# Mutating a nanobody against a YgiT-type zinc finger protein

A methionine sits on a helix of the target, a YgiT-type zinc finger domain-containing protein, offering a flexible, nonpolar side chain in a site otherwise rich in glutamates and arginines.

Target sequence: MRCVICGSPDIEHKEVEEEIKVGNDIVIVPAKVKVCMNCGERYYDRETMKMLEEVEDKIEKKQLKFELMGKVLKVAGGDVKIKA

Starting nanobody (VHH): EVQLVESGGGVVQPGGSLRLSCAASGFTRRYYTDYWYRQAAGIERELIAAISTDGNARYVDSVKGRFTISRDNSENTMYLQMNSLRAEDTGLYYCARGPGFGGRVIYLPGDDLSWGQGTLVTVSS

Co-folded model of the target and the binder:
Amino acid sequence: MRCVICGSPDIEHKEVEEEIKVGNDIVIVPAKVKVCMNCGERYYDRETMKMLEEVEDKIEKKQLKFELMGKVLKVAGGDVKIKA
Amino acid sequence: EVQLVESGGGVVQPGGSLRLSCAASGFTRRYYTDYWYRQAAGIERELIAAISTDGNARYVDSVKGRFTISRDNSENTMYLQMNSLRAEDTGLYYCARGPGFGGRVIYLPGDDLSWGQGTLVTVSS
Repeated sequence: MRCVICGSPDIEHKEVEEEIKVGNDIVIVPAKVKVCMNCGERYYDRETMKMLEEVEDKIEKKQLKFELMGKVLKVAGGDVKIKA
Repeated sequence: EVQLVESGGGVVQPGGSLRLSCAASGFTRRYYTDYWYRQAAGIERELIAAISTDGNARYVDSVKGRFTISRDNSENTMYLQMNSLRAEDTGLYYCARGPGFGGRVIYLPGDDLSWGQGTLVTVSS
């Protein structure tokens, strides 16, 4: 298999942490996918997509329990500056 | 179940332009990926462009810079603008729809997608 975007043959199976945004929360779902090691595009099979869709549906129905991993924070005000 | 109907195919000269449309109706999930595939004679269908519900687009190298995929969410319609057409662009063009996740373009085998019927594009001098 070659990457359909960059043409690289360097595709590896990896476990990744997929992120689902739910309002102001981020839910992490481990998934096994193929990854192009040159450009980072991810390739899913039907089983994995079905699992991710089921997880998304259960999140919406409040049928999953979560382990709290951290907080999502927003920088306050307009004082953020990038120093040269 | 989603139904997809392509339109806009035709005969054009090399260097010409066409705009294909794919109208969707029926049931769909909140997130999905829309695709354009093409099939030349004697070749399997090949992906050429994809776009997510969030508007993130991907193109294969052979069409980059010449083709633009886009969506009109208010009309549930996807488009393919094809410019600078070449003889090797001749073929049947199919729209397809598959699952989506978090605004990503998703790549799945063709057996897992919903397909339109195809529209013929002929590039001939």

All structures and binding effects described here are inferred by computation, and none is observed experimentally. Residues are numbered sequentially along each chain, without an antibody numbering scheme.

At the start, the binder's CDR3 loop meets that methionine, target M49, through P99, I106 and L108. CDR1 faces acidic target residues, while R58 in CDR2 pairs with target E41. Every mutation is in the binder, and each variant is compared with the parent sequence, meaning the best design so far.

## Y31→F

What happens when Y31 in CDR1 loses its hydroxyl group?

Result: Y31→F leaves predicted affinity about the same and is not kept. Either ring rests against target E56, which suggests that the hydroxyl adds little.

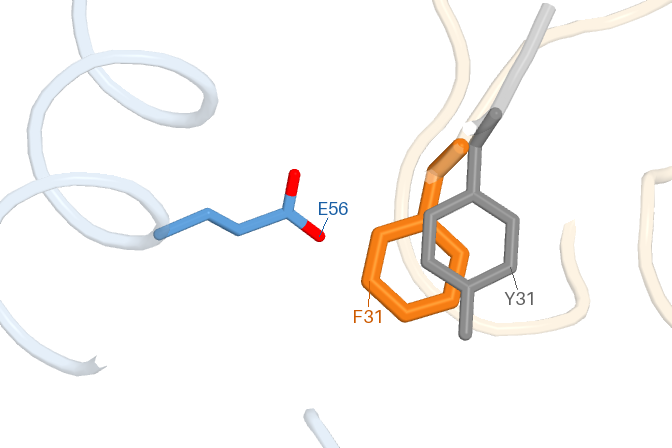
Y31→F beside target E56, with the old side chain gray, the new one orange and target residues blue. These views use one predicted model apiece and draw its polar contacts as dashes; the description keeps to bonds found in a majority of the models.

## R30→H

How does histidine compare with arginine at the neighbouring CDR1 position?

Result: R30→H scores about level with the parent sequence, which stays in place. The salt bridge to target E60 disappears, and histidine finds no lasting partner. That charge pair may be worth little, as is common when water competes for both partners.

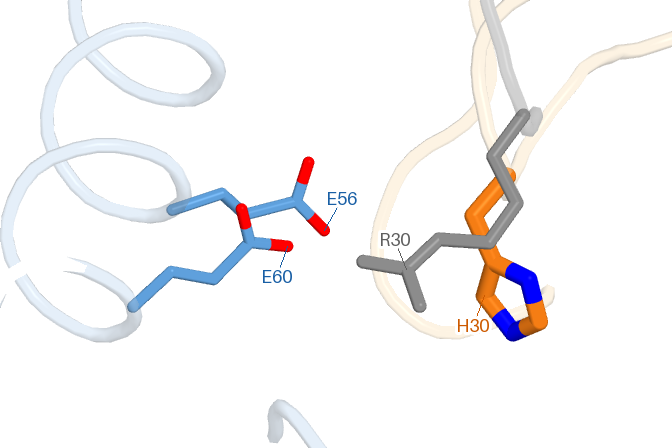
R30→H with target E56 and E60.

## D112→I

What follows when an acid in CDR3 becomes a branched hydrocarbon?

Result: With D112→I, predicted affinity is much higher, and this variant becomes the parent sequence. D112 lies against target R46 in a salt bridge, whereas I112 has no steady contact with the target. Elsewhere, binder D111 settles against R46, binder R104 gains packing and a hydrogen bond with target Y44, and binder P99 leaves target M49. The benefit seems indirect: removing one of two adjacent acids may let the loop sit better.

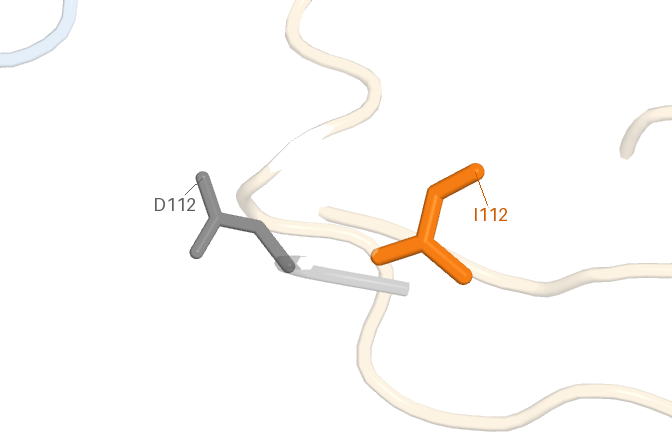
D112→I, with the old binder laid onto the new pose and no target residue near enough to draw.

## V105→N

What does a polar amide do in place of this CDR3 valine?

Result: V105→N scores far below the parent sequence and is dropped. Valine only grazes target E41 and R42, yet the variant cannot be placed reliably on the target. Contacts do not explain this, though valine's preference for an extended backbone might help shape the loop.

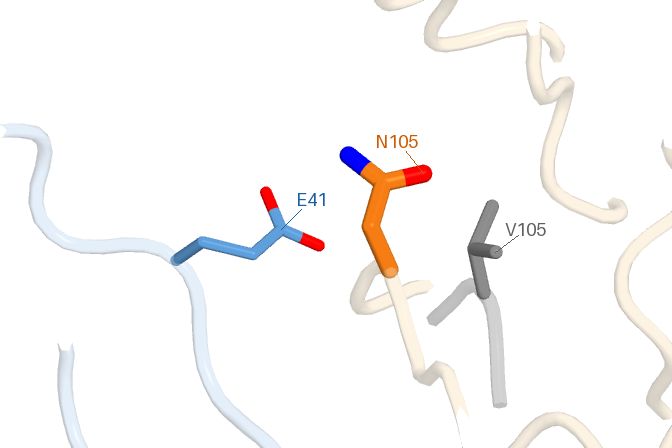
V105→N near target E41.

## Y107→W

How does a larger aromatic ring fare at CDR3 position 107?

Result: The modelled interface deteriorates sharply with Y107→W, so tyrosine stays. It nestles among target V4, I5, E41 and Y43 and hydrogen-bonds to E41. Tryptophan yields no dependable binding arrangement, perhaps because it is too bulky and lacks the hydroxyl.

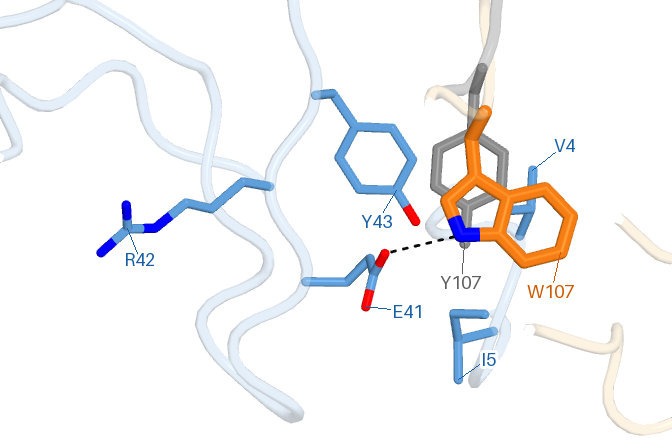
Y107→W among target V4, I5, E41, R42 and Y43.

## F101→Y, R104→Y and I106→L

What comes of introducing two tyrosines and a leucine into CDR3?

Result: Predicted affinity is much lower, and none of the three is kept. In the parent sequence, F101 touches target E18, I20, M49, L52 and E56. Binder R104 pairs with target E18 and hydrogen-bonds to target Y44, while binder I106 covers Y44 and M49. The variant's placement is uncertain, and no single mutation can be blamed.

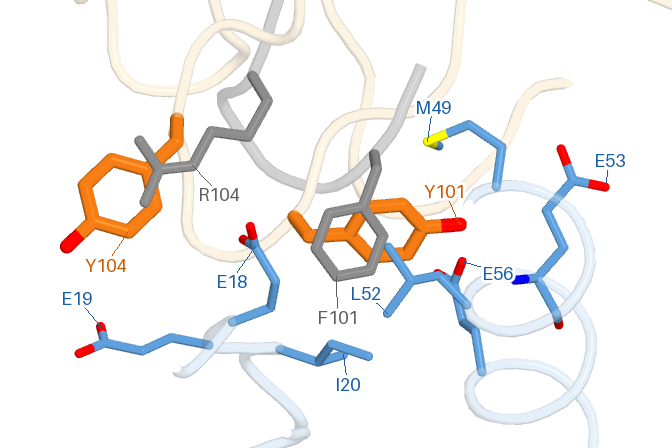
F101→Y and R104→Y with target E18, E19, I20, M49, L52, E53 and E56.

## D111→P

How does CDR3 respond to proline in place of D111?

Result: D111→P scores far below the parent sequence and is set aside. Aspartate forms a salt bridge with target R46, which proline hardly reaches, and binder R104 loses its hold on target Y44. Both the missing charge and proline's restricted backbone could contribute.

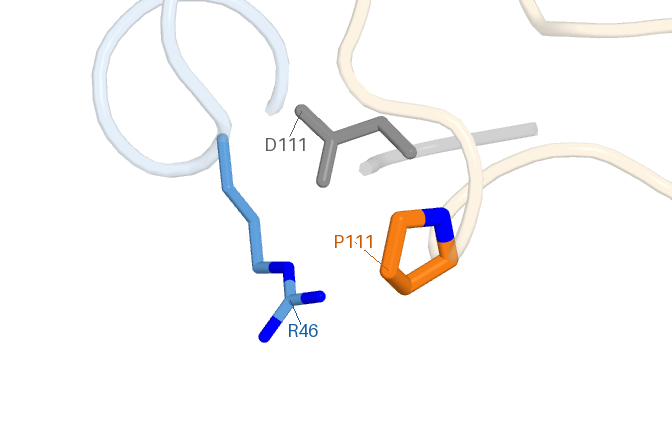
D111→P beside target R46, with the old binder laid onto the new pose.

## F101→L, I106→L and Y107→I

What if two CDR3 rings become aliphatic while I106 changes its branching?

Result: The modelled interface deteriorates greatly, and the parent sequence stands. L101 keeps target E18, I20 and L52 but loses M49 and E56. L106 retains its partners, whereas I107 gives up target V4, I5 and the hydrogen bond to E41. Binder R58 and R104 also lose contacts, although P99 regains target M49. Smaller side chains plausibly fill the surface less well, but their effects are not separated.

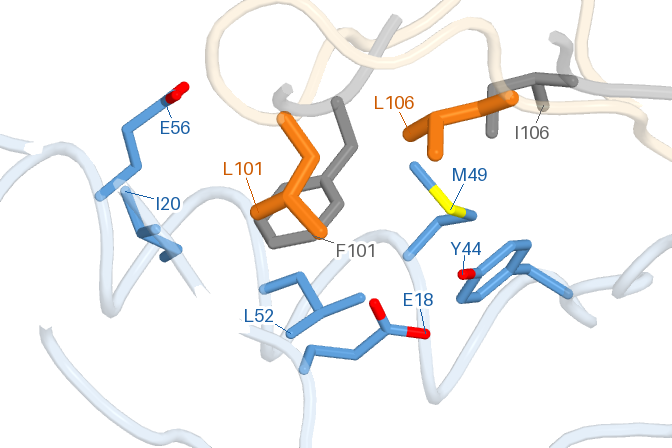
F101→L and I106→L with target E18, I20, Y44, M49, L52 and E56.

## R58→K, R104→Y and D111→S

What is the effect of replacing three charged residues across CDR2 and CDR3?

Result: Predicted affinity is lower, so the set is not carried forward. K58 keeps the salt bridge to target E41 but loses target I5. Y104 and S111 offer hydrogen bonds in place of salt bridges to target E18 and R46, respectively, and position 104 lets go of target Y44. Weaker charge pairing may outweigh a new backbone hydrogen bond between binder D61 and target I5.

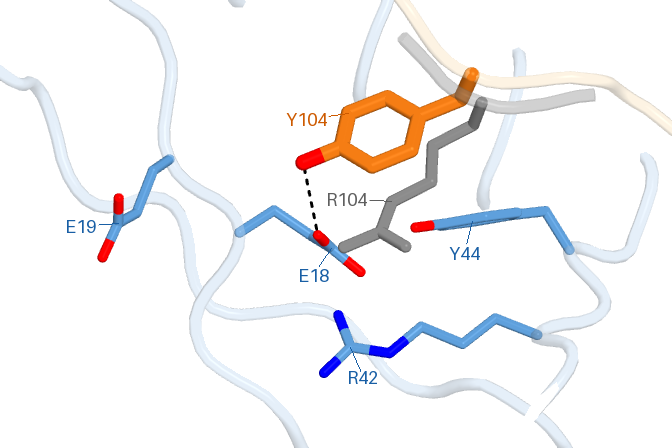
R104→Y with target E18, E19, R42 and Y44.

## Y107→V

How does a small, branched side chain behave at position 107?

Result: Y107→V scores far below the parent sequence and is discarded. Valine leaves the tyrosine's partners for target M49 as the binder shifts. Binder I106 moves onto target E41 and Y43, while F101 and R104 lose interactions with target E18. The tyrosine thus appears to hold the loop in register.

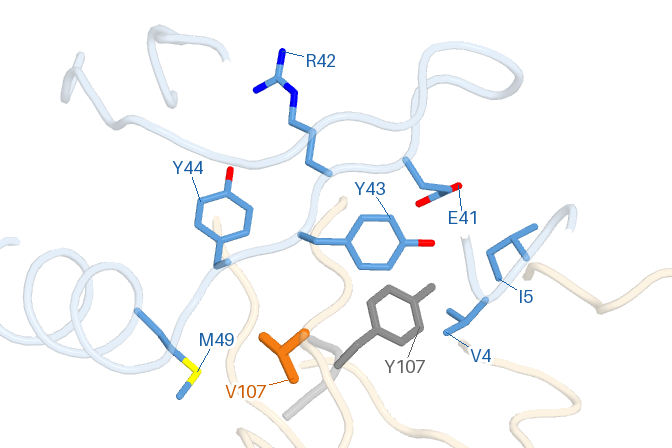
Y107→V with target V4, I5, E41, R42, Y43, Y44 and M49.

## I112→L

What does moving a methyl branch do at position 112?

Result: The modelled interface improves with I112→L, giving a new parent sequence. Unlike isoleucine, leucine rests against target R46, possibly because its shape suits the arginine's hydrocarbon stem. Binder R30 trades target E60 for the backbone of K21, and F101 trades target M49 for V29. Binder P99 returns to M49 and R58 leaves target I5, so the gain may not be purely local.

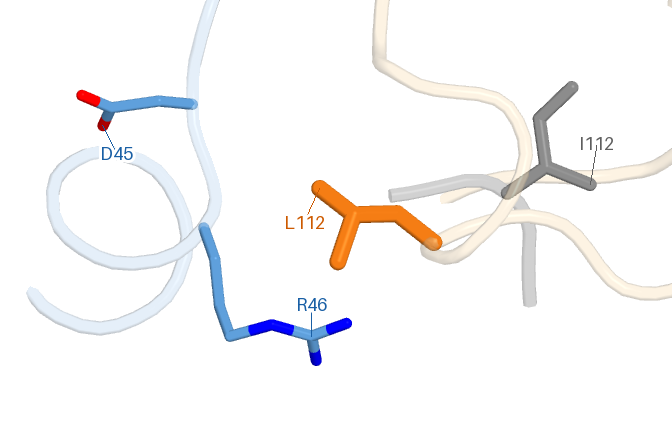
I112→L near target D45 and R46, with the old binder laid onto the new pose.

## R104→K

How does lysine compare with arginine at CDR3 position 104?

Result: Predicted affinity is lower with R104→K, and arginine remains. In the current parent sequence, R104 lies against target R42 despite their like charges. Lysine forms a salt bridge with target E18 but loses that packing while staying near R42's charge. Binder R29 also loses its salt bridge to target E53. Arginine's flat end group may suit this spot better.

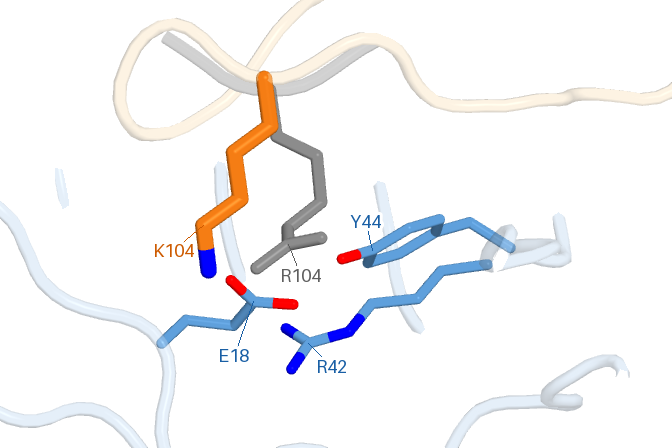
R104→K with target E18, R42 and Y44.

## R58→K

What does the same exchange do in CDR2?

Result: R58→K scores below the parent sequence, which is retained. Both side chains lie against target E41 and form a salt bridge with it, so the contacts leave the difference unexplained.

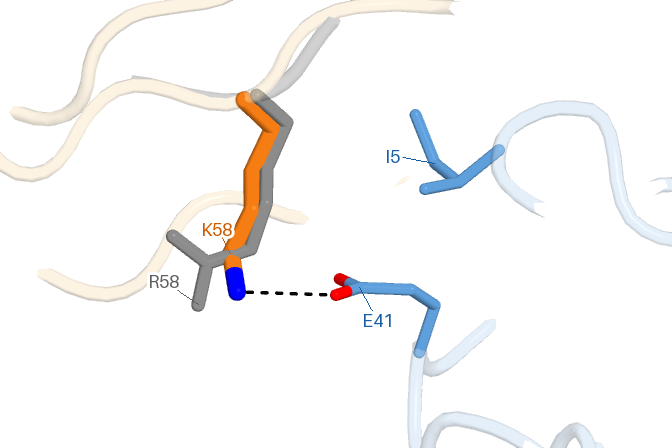
R58→K beside target I5 and E41.

## R58→K, F101→L and D111→Y

What happens when that lysine is combined with leucine at 101 and tyrosine at 111?

Result: Predicted affinity is far lower, and the variant is dropped. K58 still pairs with target E41, but L101 exchanges target I20 and V29 for Y44. Y111 only brushes target R46, losing the salt bridge, and binder R30 releases the backbone of target K21. The drop exceeds that of R58→K alone, implicating one or both CDR3 mutations.

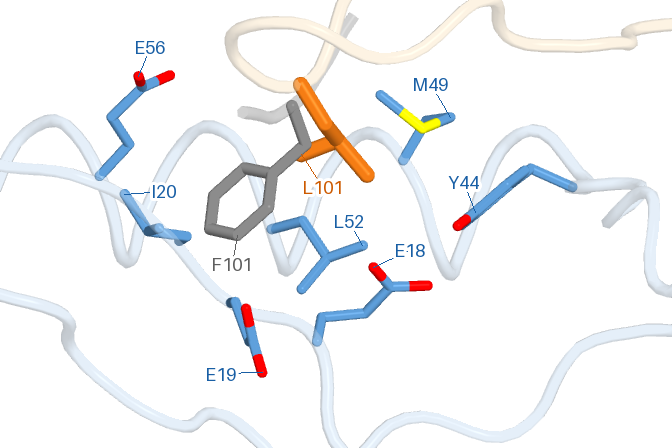
F101→L with target E18, E19, I20, Y44, M49, L52 and E56.

## I106→V, Y107→L and L112→F

What follows from shrinking two CDR3 side chains and enlarging a third?

Result: The modelled interface deteriorates markedly, leaving the parent sequence unchanged. V106 keeps target Y44 and M49, and F112 reaches target D45 as well as R46. L107, however, loses target V4, the hydrogen bond to E41 and a backbone hydrogen bond with R42. Binder R30 and R104 lose contacts too. Removing the tyrosine is a plausible cause, though it is not isolated here.

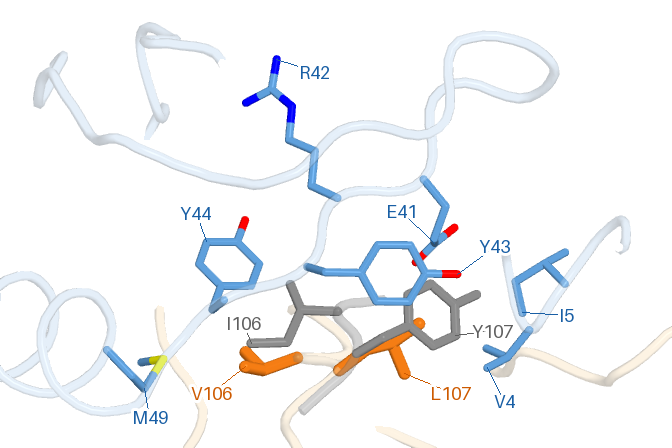
Y107→L and I106→V with target V4, I5, E41, R42, Y43, Y44 and M49.

## R58→K, G98→A and G102→N

What happens when R58→K accompanies the replacement of two CDR3 glycines?

Result: Predicted affinity is higher, and all three mutations are kept. K58 maintains the salt bridge to target E41, and A98, like the glycine, has no lasting target contact. Where G102 only skims target E19, N102 hydrogen-bonds to target E18 and the backbone of E19 and leans on K21. Binder Y31 also reaches K21, and F101 gains a backbone hydrogen bond with it, while binder R29 loses target E53 and D57.

Since R58→K alone scores below the same parent sequence, the gain probably involves one or both glycine replacements, through new polar contacts or a less flexible loop.

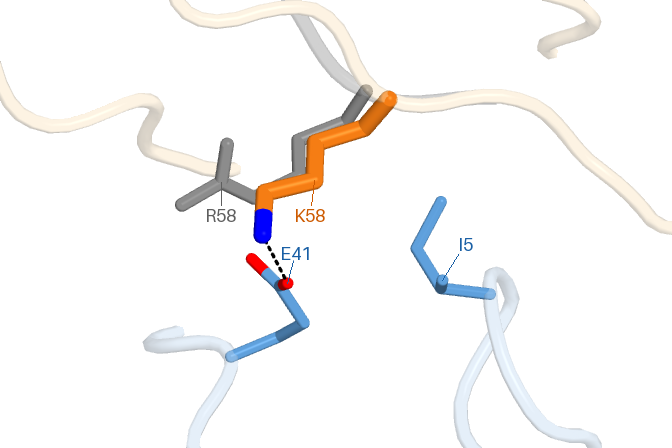
R58→K with target I5 and E41.

## The resulting design

This last variant is the best overall and scores far above the start, with a confidently predicted interface. It carries R58→K, G98→A, G102→N and D112→L.

Final sequence: EVQLVESGGGVVQPGGSLRLSCAASGFTRRYYTDYWYRQAAGIERELIAAISTDGNAKYVDSVKGRFTISRDNSENTMYLQMNSLRAEDTGLYYCARAPGFNGRVIYLPGDLLSWGQGTLVTVSS

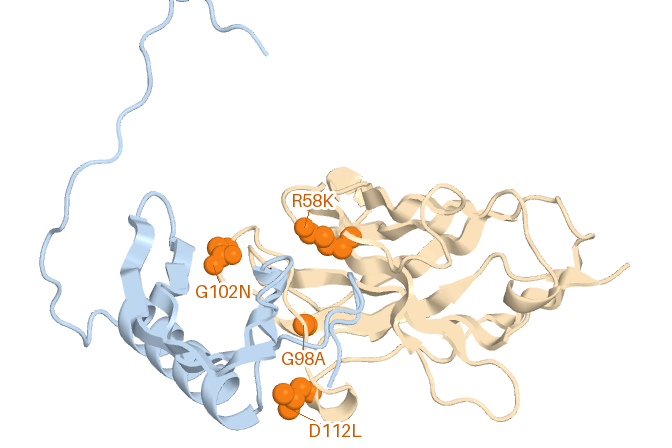
The whole final complex, with the target pale blue, the binder pale orange and side chains that differ from the start as orange spheres.

## What this target wants from a binder

The predictions favor an interface carried by CDR3. Tyrosine at 107 fits among target V4, I5, E41 and Y43, while its backbone pairs with target R42 and Y44. Nonpolar F101, I106 and L108 gather around target M49, with F101 also spanning target I20 and L52. The evidence for keeping F101 and I106 comes only from combined mutations.

Around this core, the models favor aspartate at 111 and leucine at 112 against target R46, and arginine at 104 against target R42. A positive residue at 58 pairs with target E41, with arginine preferred when compared alone. Asparagine at 102, introduced together with alanine at 98, appears to suit the target strand from E18 to K21.

The predictions argue against enlarging or shrinking Y107, and against asparagine at 105, proline at 111, lysine at 104 or aspartate at 112. CDR1 positions 30 and 31 look more tolerant, at least of the mutations tried.